Tuning a nanobody against a DUF3168 domain-containing protein

How does a binder grip a surface that offers mostly small nonpolar groups, exposed backbone and charges? On this DUF3168 domain-containing protein from Coriobacteriia, the site runs from an alanine-rich helix through a proline-bearing loop into a strand, with acidic residues in the middle and basic ones at either end. All structures and changes in binding described here come from computation rather than experiment.

The target sequence is: MRLNAQAVVRAHLAAELPDAEVGVKVPNPRPPSFVLVQREGGSMKDAYRDGPGIGVTCWGQTEAKAYDLAERASRAMLSLERVPGVASVAEEALRSDPDPEDSSPRWYGSYTLVTYQINS

The starting nanobody is: QVQLVESGGGSVQAGGSLRLSCAASGSISSFALMAWFRQAPGKGREGVAVISSNGYYADAVKGRFTISQDNAKNTLYLQMNSLKPEDTAMYYCAAVRELGEYVFGLSPSSYDYWGQGTQVTVSS

Predicted structure:
């Protein structure tokens, strides 16, 4: 059974960043500090390993606060190698990504994981 | 069902130390979050510490409290050093297995399972 990488990442970030709201979709109204976790593709590498792509989007009240949250999220993402079922994590990008709707400060990180399947 | 039972509370003079334990009836590795909260008389429950890689702490306890866990014993710990009278409160262990749509780890509303609490009293 394929590990639900989005759920694993969301839970990990919720624990590592408990001073921010963490979710898998953007609430309305959006909190001033918010972390969005989304599966962004990826495919099975073989019968035992998956290669999920994960996007992590961090909003803050200022550019500096959004970056600080994204930097902390990056450190938390890279620590996922210690979580059962996660073999590796690579950060592909970390960039400023102002919200297209209202230009709110936000930063986006893109990550590729290697995860093991859960055998039944 | 899951039961959480706190212990280790008591009375201590300012500057003293206590170690709280939270024993779970099931595996604590199955929880998405575990945390310590406290409630002083006439106040709401406030987050004290959340279990994470380095531990996350409320500002009021940073540098004095350390959260940890022992998965083999299914136990969450809170080491409390340099205690102050303002740390006097009922301390609660909290956990959640499945996260909701949004989660805020310092909010009591994010947690489903709660212990009955253990009293900590710090005298001057």
């Amino acid at each position: 059974m394929r590990l639900n990488a989005q759920a694993v990442v969301r839970a990990h970030l919720a624990a590592e960043l408990p001073d921010a709201e963490v979710g898998v979709k953007v609430p309305n109204p959006r909190p001033p500090s918010f972390v969005l976790v989304q599966r962004e593709g990826g495919s099975m590498k073989d019968a035992y390993r998956d290669g999920p792509g994960i996007g992590v989007t961090c909003w803050g009240q200022t550019e500096a606060k959004a970056y600080d949250l994204a930097e902390r999220a990056s450190r938390a993402m890279l620590s996922l190698e210690r979580v059962p079922g996660v073999a590796s994590v690579a950060e592909e990008a970390l960039r400023s990504d102002p919200d297209p709707e209202d230009s709110s400060p936000r930063w986006y990180g893109s990550y590729t994981l290697v995860t093991y399947q859960i055998n039944s | 069902q899951v039961q959480l039972v706190e212990s280790g509370g008591g009375s201590v003079q300012a500057g003293g130390s206590l170690r709280l334990s939270c024993a779970a009836s099931g595996s604590i590795s199955s929880f998405a979050l575990m945390a310590w909260f406290r409630q002083a008389p006439g106040k709401g429950r406030e987050g004290v510490a959340v279990i994470s890689s380095n531990g996350y702490y409320a500002d009021a306890v940073k540098g004095r409290f350390t959260i940890s866990q022992d998965n083999a014993k299914n136990t969450l710990y809170l080491q409390m050093n340099s205690l102050k009278p303002e740390d006097t409160a009922m301390y609660y262990c909290a956990a959640v297995r499945e996260l909701g749509e949004y989660v805020f780890g310092l909010s009591p509303s994010s947690y489903d399972y709660w212990g009955q609490g253990t009293q900590v009293t710090v005298s001057s």

Numbering is sequential along each chain, with no antibody scheme, and mutations are always in the binder. At the start, Leu33 in CDR1 rests on the target's Ala14 and Ala15, while CDR2 covers target residues Glu16, Pro18 and Asp19. CDR3 stretches across the site, making backbone hydrogen bonds to the target's Arg10, Pro18 and Val22. This design is the initial running best.

The first mutant is Tyr102→Arg, in CDR3, where the tyrosine lies against the target's Glu21, Pro27 and Phe34. Its predicted binding is stronger than that of the running best. Arginine gives up Phe34, keeps the other contacts and forms a salt bridge with Glu21. An aromatic ring seems unnecessary beside this carboxylate, and a flexible polar side chain may suit it better. Arg102 is carried forward.

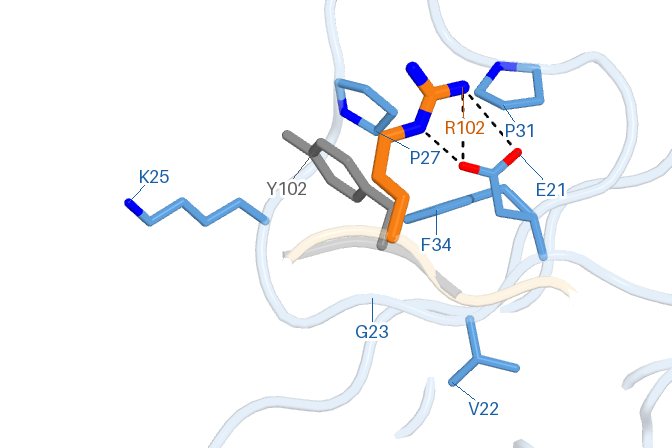
Tyr102→Arg near target Glu21, Pro27 and Phe34, with the old side chain gray, the new one orange and target residues blue. Each close-up shows one of several predicted models, with close polar atoms joined by dashes; a bond that most other predictions lack is treated as absent in the text.

Next comes Tyr56→Gln, in CDR2, replacing a ring that covers the target's Pro18 and Asp19. The predicted call is that it greatly reduces binding. The mutant cannot be placed reliably on the target, so its contacts are unknown. Aromatic faces stack well against proline, and a flexible amide is probably a poor substitute. Tyr56 stays.

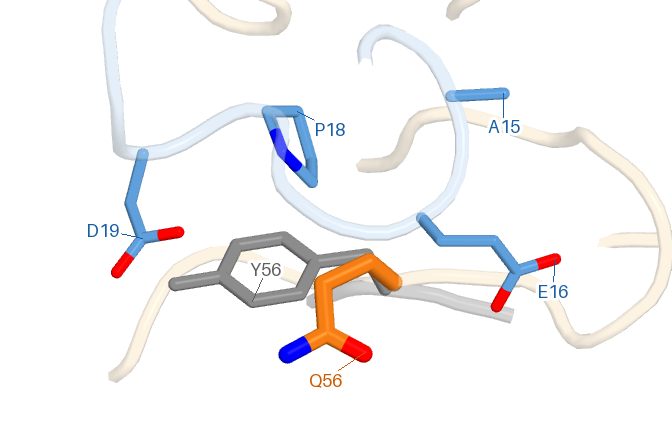
Tyr56→Gln laid onto the earlier pose, near target Pro18 and Asp19.

Ser53→Arg/Arg102→Tyr changes a CDR2 serine that hydrogen-bonds to the target's Glu16 through both backbone and side chain, along with the arginine paired with Glu21. For this mutant, computed binding is far lower, and no dependable complex emerges. Tyr102 was compatible with the starting pose, so suspicion falls on the bulk of Arg53, although that mutation is not tested alone. Neither change is kept.

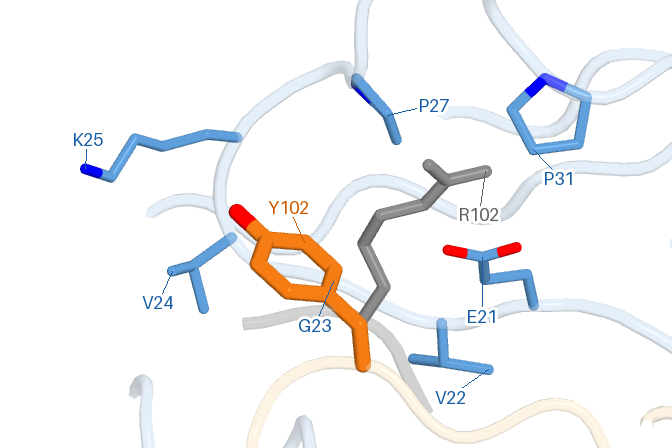
Arg102→Tyr near target Glu21, Lys25 and Pro27.

Ser52→His alters a small CDR2 residue that sits against the target's Ala15 and Glu16. Modelled binding is much weaker than that of the running best. Histidine touches target Ala11, His12 and Val83 and hydrogen-bonds to His12, but the surrounding interface shifts: the binder's Leu33 leaves Ala14 and Ala15, and its Val50 leaves Pro18. The ring apparently needs more room than the original pose allows, and the mutation is dropped.

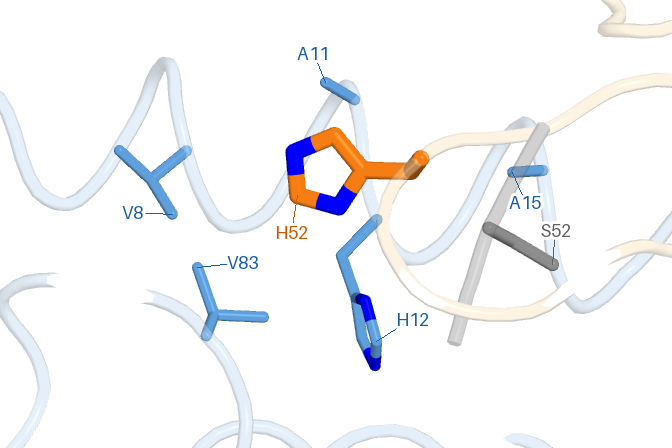
Ser52→His near target Ala11, His12 and Val83, with the old binder laid onto the new pose.

Ser53→Tyr replaces the serine that hydrogen-bonds to the target's Glu16, this time on its own. The prediction is that it reduces binding. Tyrosine reaches target Arg82, Val83 and Pro84, bonding to the backbone of Arg82, while the binder's Asn54 takes over Glu16. Again Leu33 and Val50 lose their original partners. The new contacts do not seem to repay the disturbed fit, so Ser53 remains.

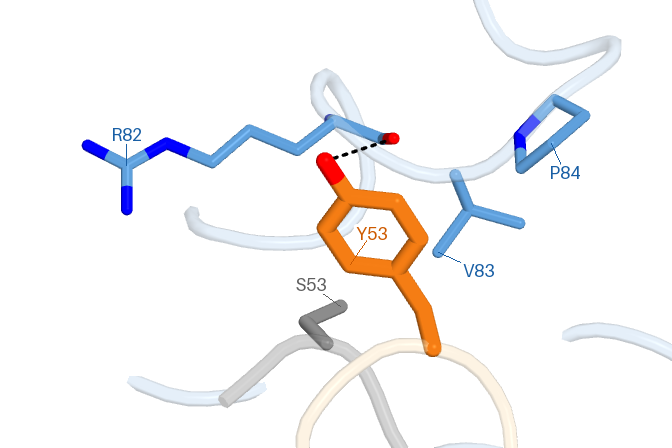
Ser53→Tyr near target Arg82, Val83 and Pro84, with the old binder laid onto the new pose.

Ile51→Met/Arg102→Ser combines a CDR2 position that only grazes the target's Ala15 with the arginine that pairs with Glu21. For this pair, predicted binding is higher. Methionine is just as marginal a contact, while serine hydrogen-bonds to Glu21 and touches target Phe34. The binder's Glu101 gains a backbone hydrogen bond to target Arg10, and Val103 loses target Ala14. The salt bridge at position 102 is evidently dispensable, but this comparison cannot divide the credit between the mutations. Both enter the running best.

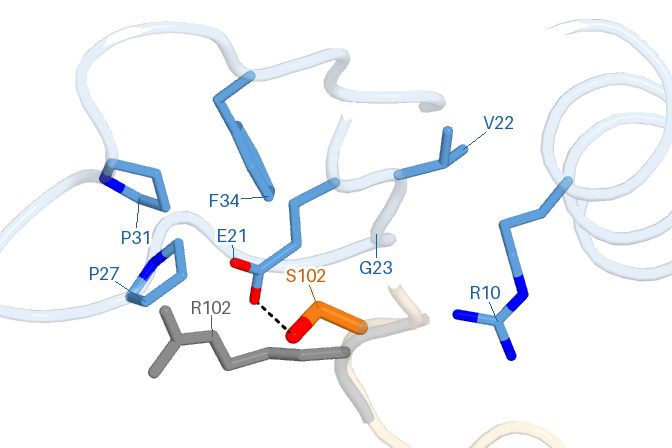
Arg102→Ser near target Arg10, Glu21 and Phe34.

Ser52→Phe/Ser53→Gly replaces both serines facing the target's Ala15 and Glu16. Binding is expected to be far weaker than that of the running best, and the model finds no trustworthy arrangement. Phenylalanine may crowd the helix, and glycine has no hydroxyl to offer Glu16. Either could be responsible, and both serines stay.

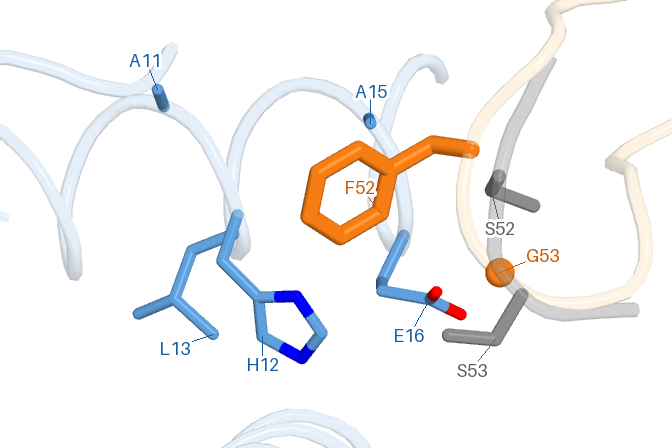
Ser52→Phe/Ser53→Gly laid onto the earlier pose, near target His12, Ala15 and Glu16.

Ser52→Leu changes only the serine lying against the target's Ala15 and Glu16. The computed verdict is a sharp reduction in binding, with the placement left uncertain. Histidine, phenylalanine and leucine differ in chemistry but all exceed serine in size, which points to lack of space as the shared problem. Ser52 is retained.

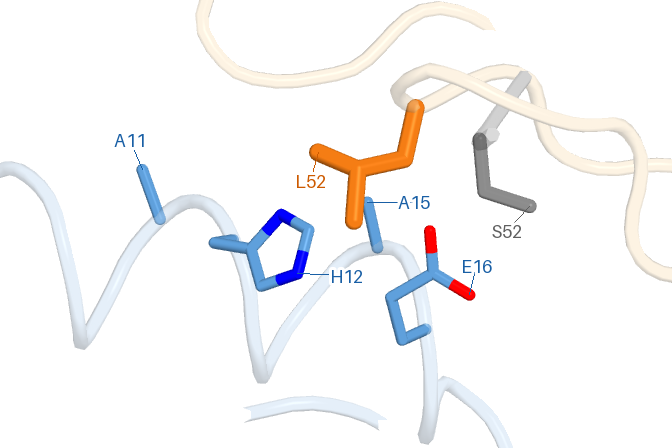
Ser52→Leu laid onto the earlier pose, near target Ala15 and Glu16.

Tyr56→Ile/Glu101→Tyr replaces the ring over the target's Pro18 and Asp19, and a CDR3 glutamate that forms a salt bridge with target Lys25 and backbone bonds with Arg10 and Val24. Here modelled binding is far lower, and no convincing complex forms. An aromatic contact and a charge pair are removed together, so their costs cannot be separated. The pair is discarded.

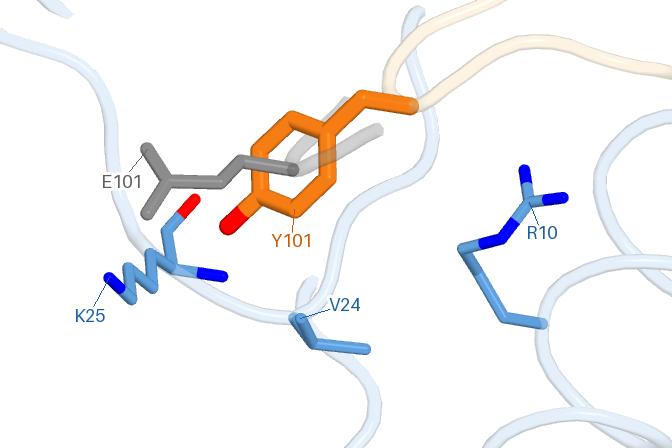
Glu101→Tyr near target Arg10, Val24 and Lys25.

Tyr56→Glu puts an acid in place of the ring covering the target's Pro18 and Asp19. Predicted binding is much weaker than that of the running best, without a reliable pose. Repulsion from target Glu16 and Asp19 may contribute, but neutral glutamine also fares badly, so loss of the ring is the simpler explanation. Tyr56 is kept.

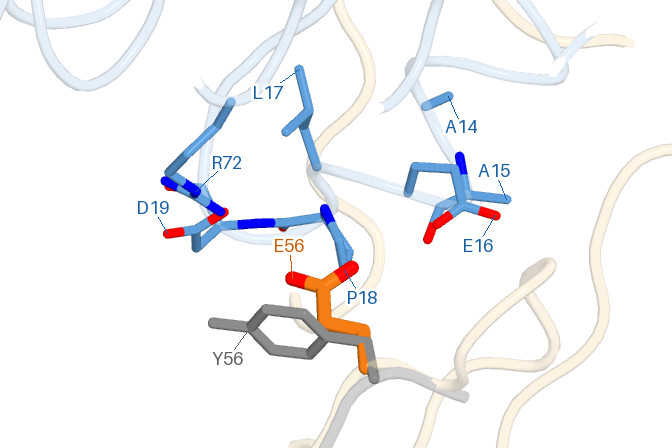
Tyr56→Glu laid onto the earlier pose, near target Glu16, Pro18 and Asp19.

Ser102→Gly removes the side chain that hydrogen-bonds to the target's Glu21 and touches Phe34. The predicted call is that it does essentially nothing to binding. Glycine only brushes Glu21. Elsewhere, the binder's Tyr56 gains a hydrogen bond to target Asp19, and Leu99 moves from target Arg10 and Ala11 to Ala14. Either the serine's bond is worth little or these adjustments offset its loss. The running best keeps Ser102.

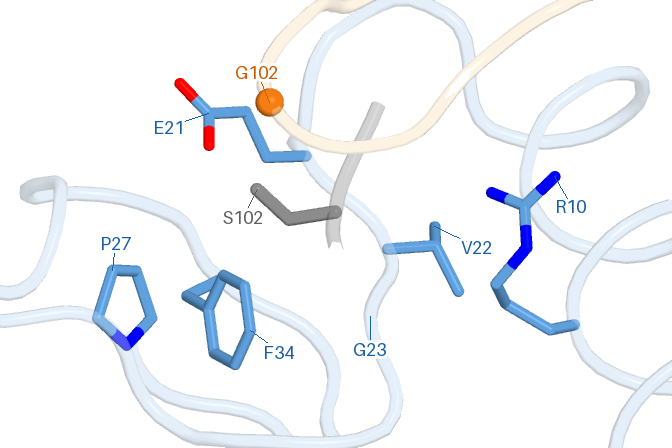
Ser102→Gly near target Glu21 and Phe34.

Leu33→Gly/Leu106→Thr changes the CDR1 leucine on the target's Ala14 and Ala15, and a CDR3 leucine that lies against Pro18 and Asp19 and bonds backbone to backbone with Pro18. For this mutant, expected binding is far lower, and its position on the target is unresolved. Glycine could leave a gap over the alanines, and branched threonine could strain the loop, but neither effect is isolated. Both leucines stay.

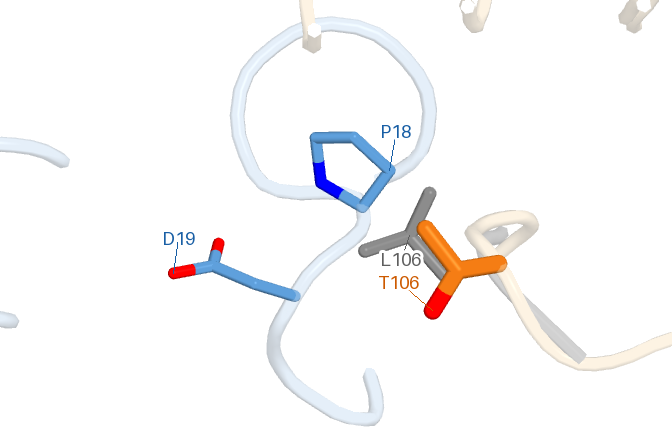
Leu106→Thr laid onto the earlier pose, near target Pro18 and Asp19.

Gly105→Pro alters a CDR3 residue whose backbone hydrogen-bonds to that of the target's Pro18. Computed binding is far weaker than that of the running best, with no credible docking. Proline lacks an amide hydrogen, restricts backbone angles and adds bulk, any of which could spoil so close an approach. Gly105 remains.

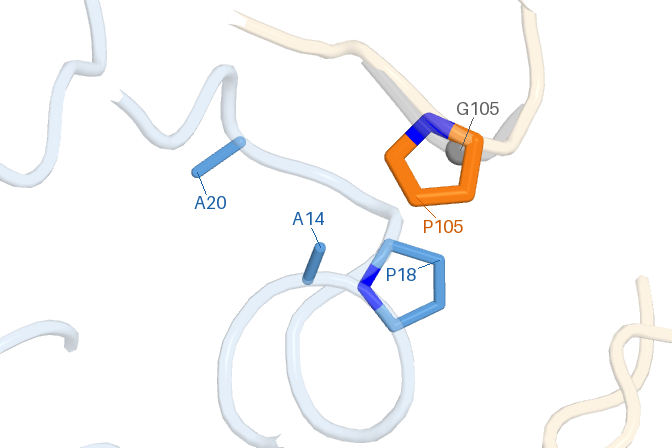
Gly105→Pro near target Ala14, Pro18 and Ala20.

Met51→Ile/Ser102→Gly changes the methionine grazing the target's Ala15 and the serine bonded to Glu21. The prediction is that it reduces binding. Isoleucine makes no consistent target contact, and the other shifts match those of Ser102→Gly alone. Because that single mutation was neutral, the comparison favors methionine over isoleucine at position 51, at least alongside Gly102. The faint contact hardly explains why, though an effect on how CDR2 is supported is possible. The running best is unchanged.

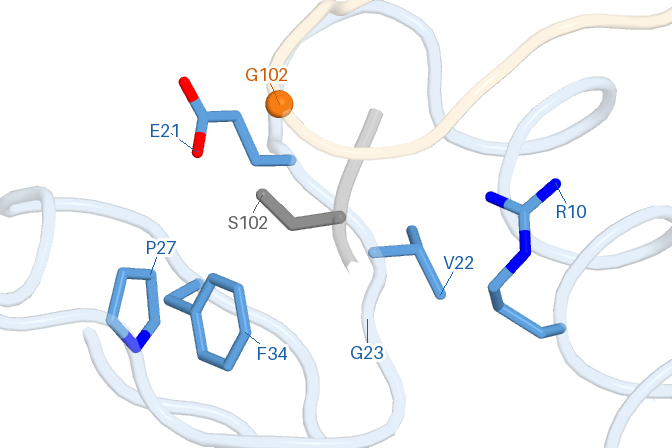
Ser102→Gly, within the double mutant, near target Glu21 and Phe34.

Phe104→Arg replaces a CDR3 ring lying along the target's Pro18, Asp19, Ala20 and Glu21. For this mutant, modelled binding is higher. Arginine loses Pro18 but follows the rest of that stretch. No salt bridge appears, so the benefit may come from general attraction to the nearby acids, with the long side chain preserving most of the packing. Arg104 is carried forward.

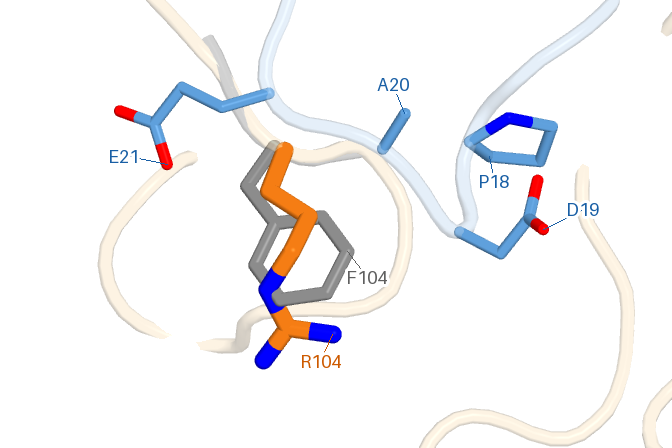
Phe104→Arg near target Pro18, Asp19, Ala20 and Glu21.

Met51→Val/Leu106→Gln changes the residue skimming the target's Ala15 and the leucine against Pro18 and Asp19. Predicted binding is on par with that of the running best. Valine still skims Ala15, and glutamine loses Asp19 but keeps both the contact and the backbone bond with Pro18. That bond may matter more than the side chain at position 106, although the two mutations could be offsetting each other. Neither is adopted.

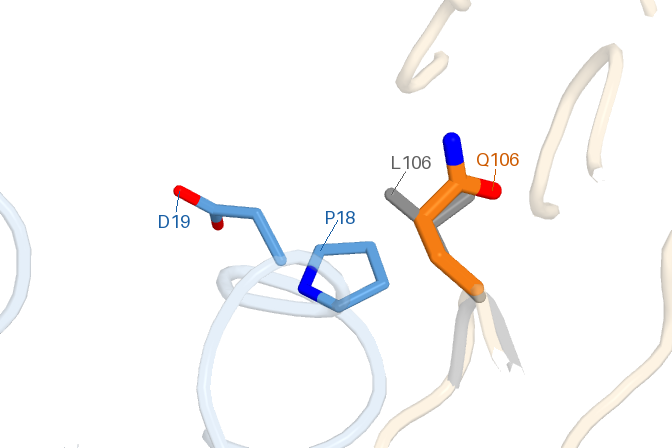
Leu106→Gln near target Pro18 and Asp19.

Gly105→Trp places a large side chain on the residue bonded to the backbone of the target's Pro18. The computed call is that it greatly reduces binding, and no well-defined complex results. Tryptophan retains an amide hydrogen, so its shared outcome with proline suggests that this spot needs glycine's small size or backbone freedom. Gly105 stays.

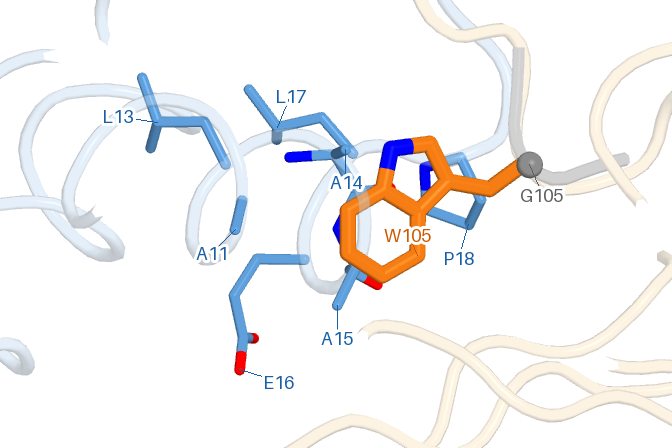
Gly105→Trp laid onto the earlier pose, near target Ala14, Ala15 and Pro18.

The best design overall carries Ile51→Met/Tyr102→Ser/Phe104→Arg. It is predicted to bind far better than the starting nanobody, and its interface is modelled with confidence.

Its sequence is: QVQLVESGGGSVQAGGSLRLSCAASGSISSFALMAWFRQAPGKGREGVAVMSSNGYYADAVKGRFTISQDNAKNTLYLQMNSLKPEDTAMYYCAAVRELGESVRGLSPSSYDYWGQGTQVTVSS

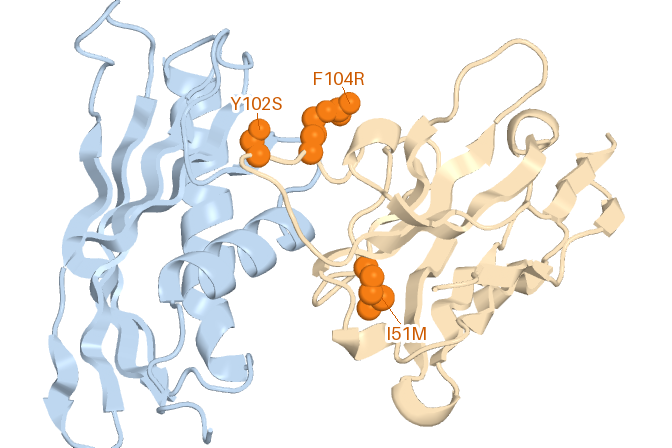
The final complex, with the target pale blue, the binder pale orange and side chains that differ from the start as orange spheres.

The predictions favor a binder that fits closely against this target's helix and backbone. CDR3 supplies main-chain hydrogen bonds to target Arg10, Pro18, Val22 and Val24, with glycine preferred at binder position 105. CDR2 does best with small serines at 52 and 53, beside target Ala15 and Glu16, and with the Tyr56 ring over target Pro18. The binder's Leu33 on the helix alanines and Glu101 paired with target Lys25 are worth preserving, though neither was changed alone.

The predicted gains lie along the target's acidic Asp19 to Glu21 stretch, where arginine is favored at binder position 104 and position 102 does well with serine or glycine, and at position 51, where methionine has an edge over isoleucine. The predictions argue against enlarging positions 52, 53 or 105, against giving up the ring at 56, and against accepting new contacts that displace the existing fit.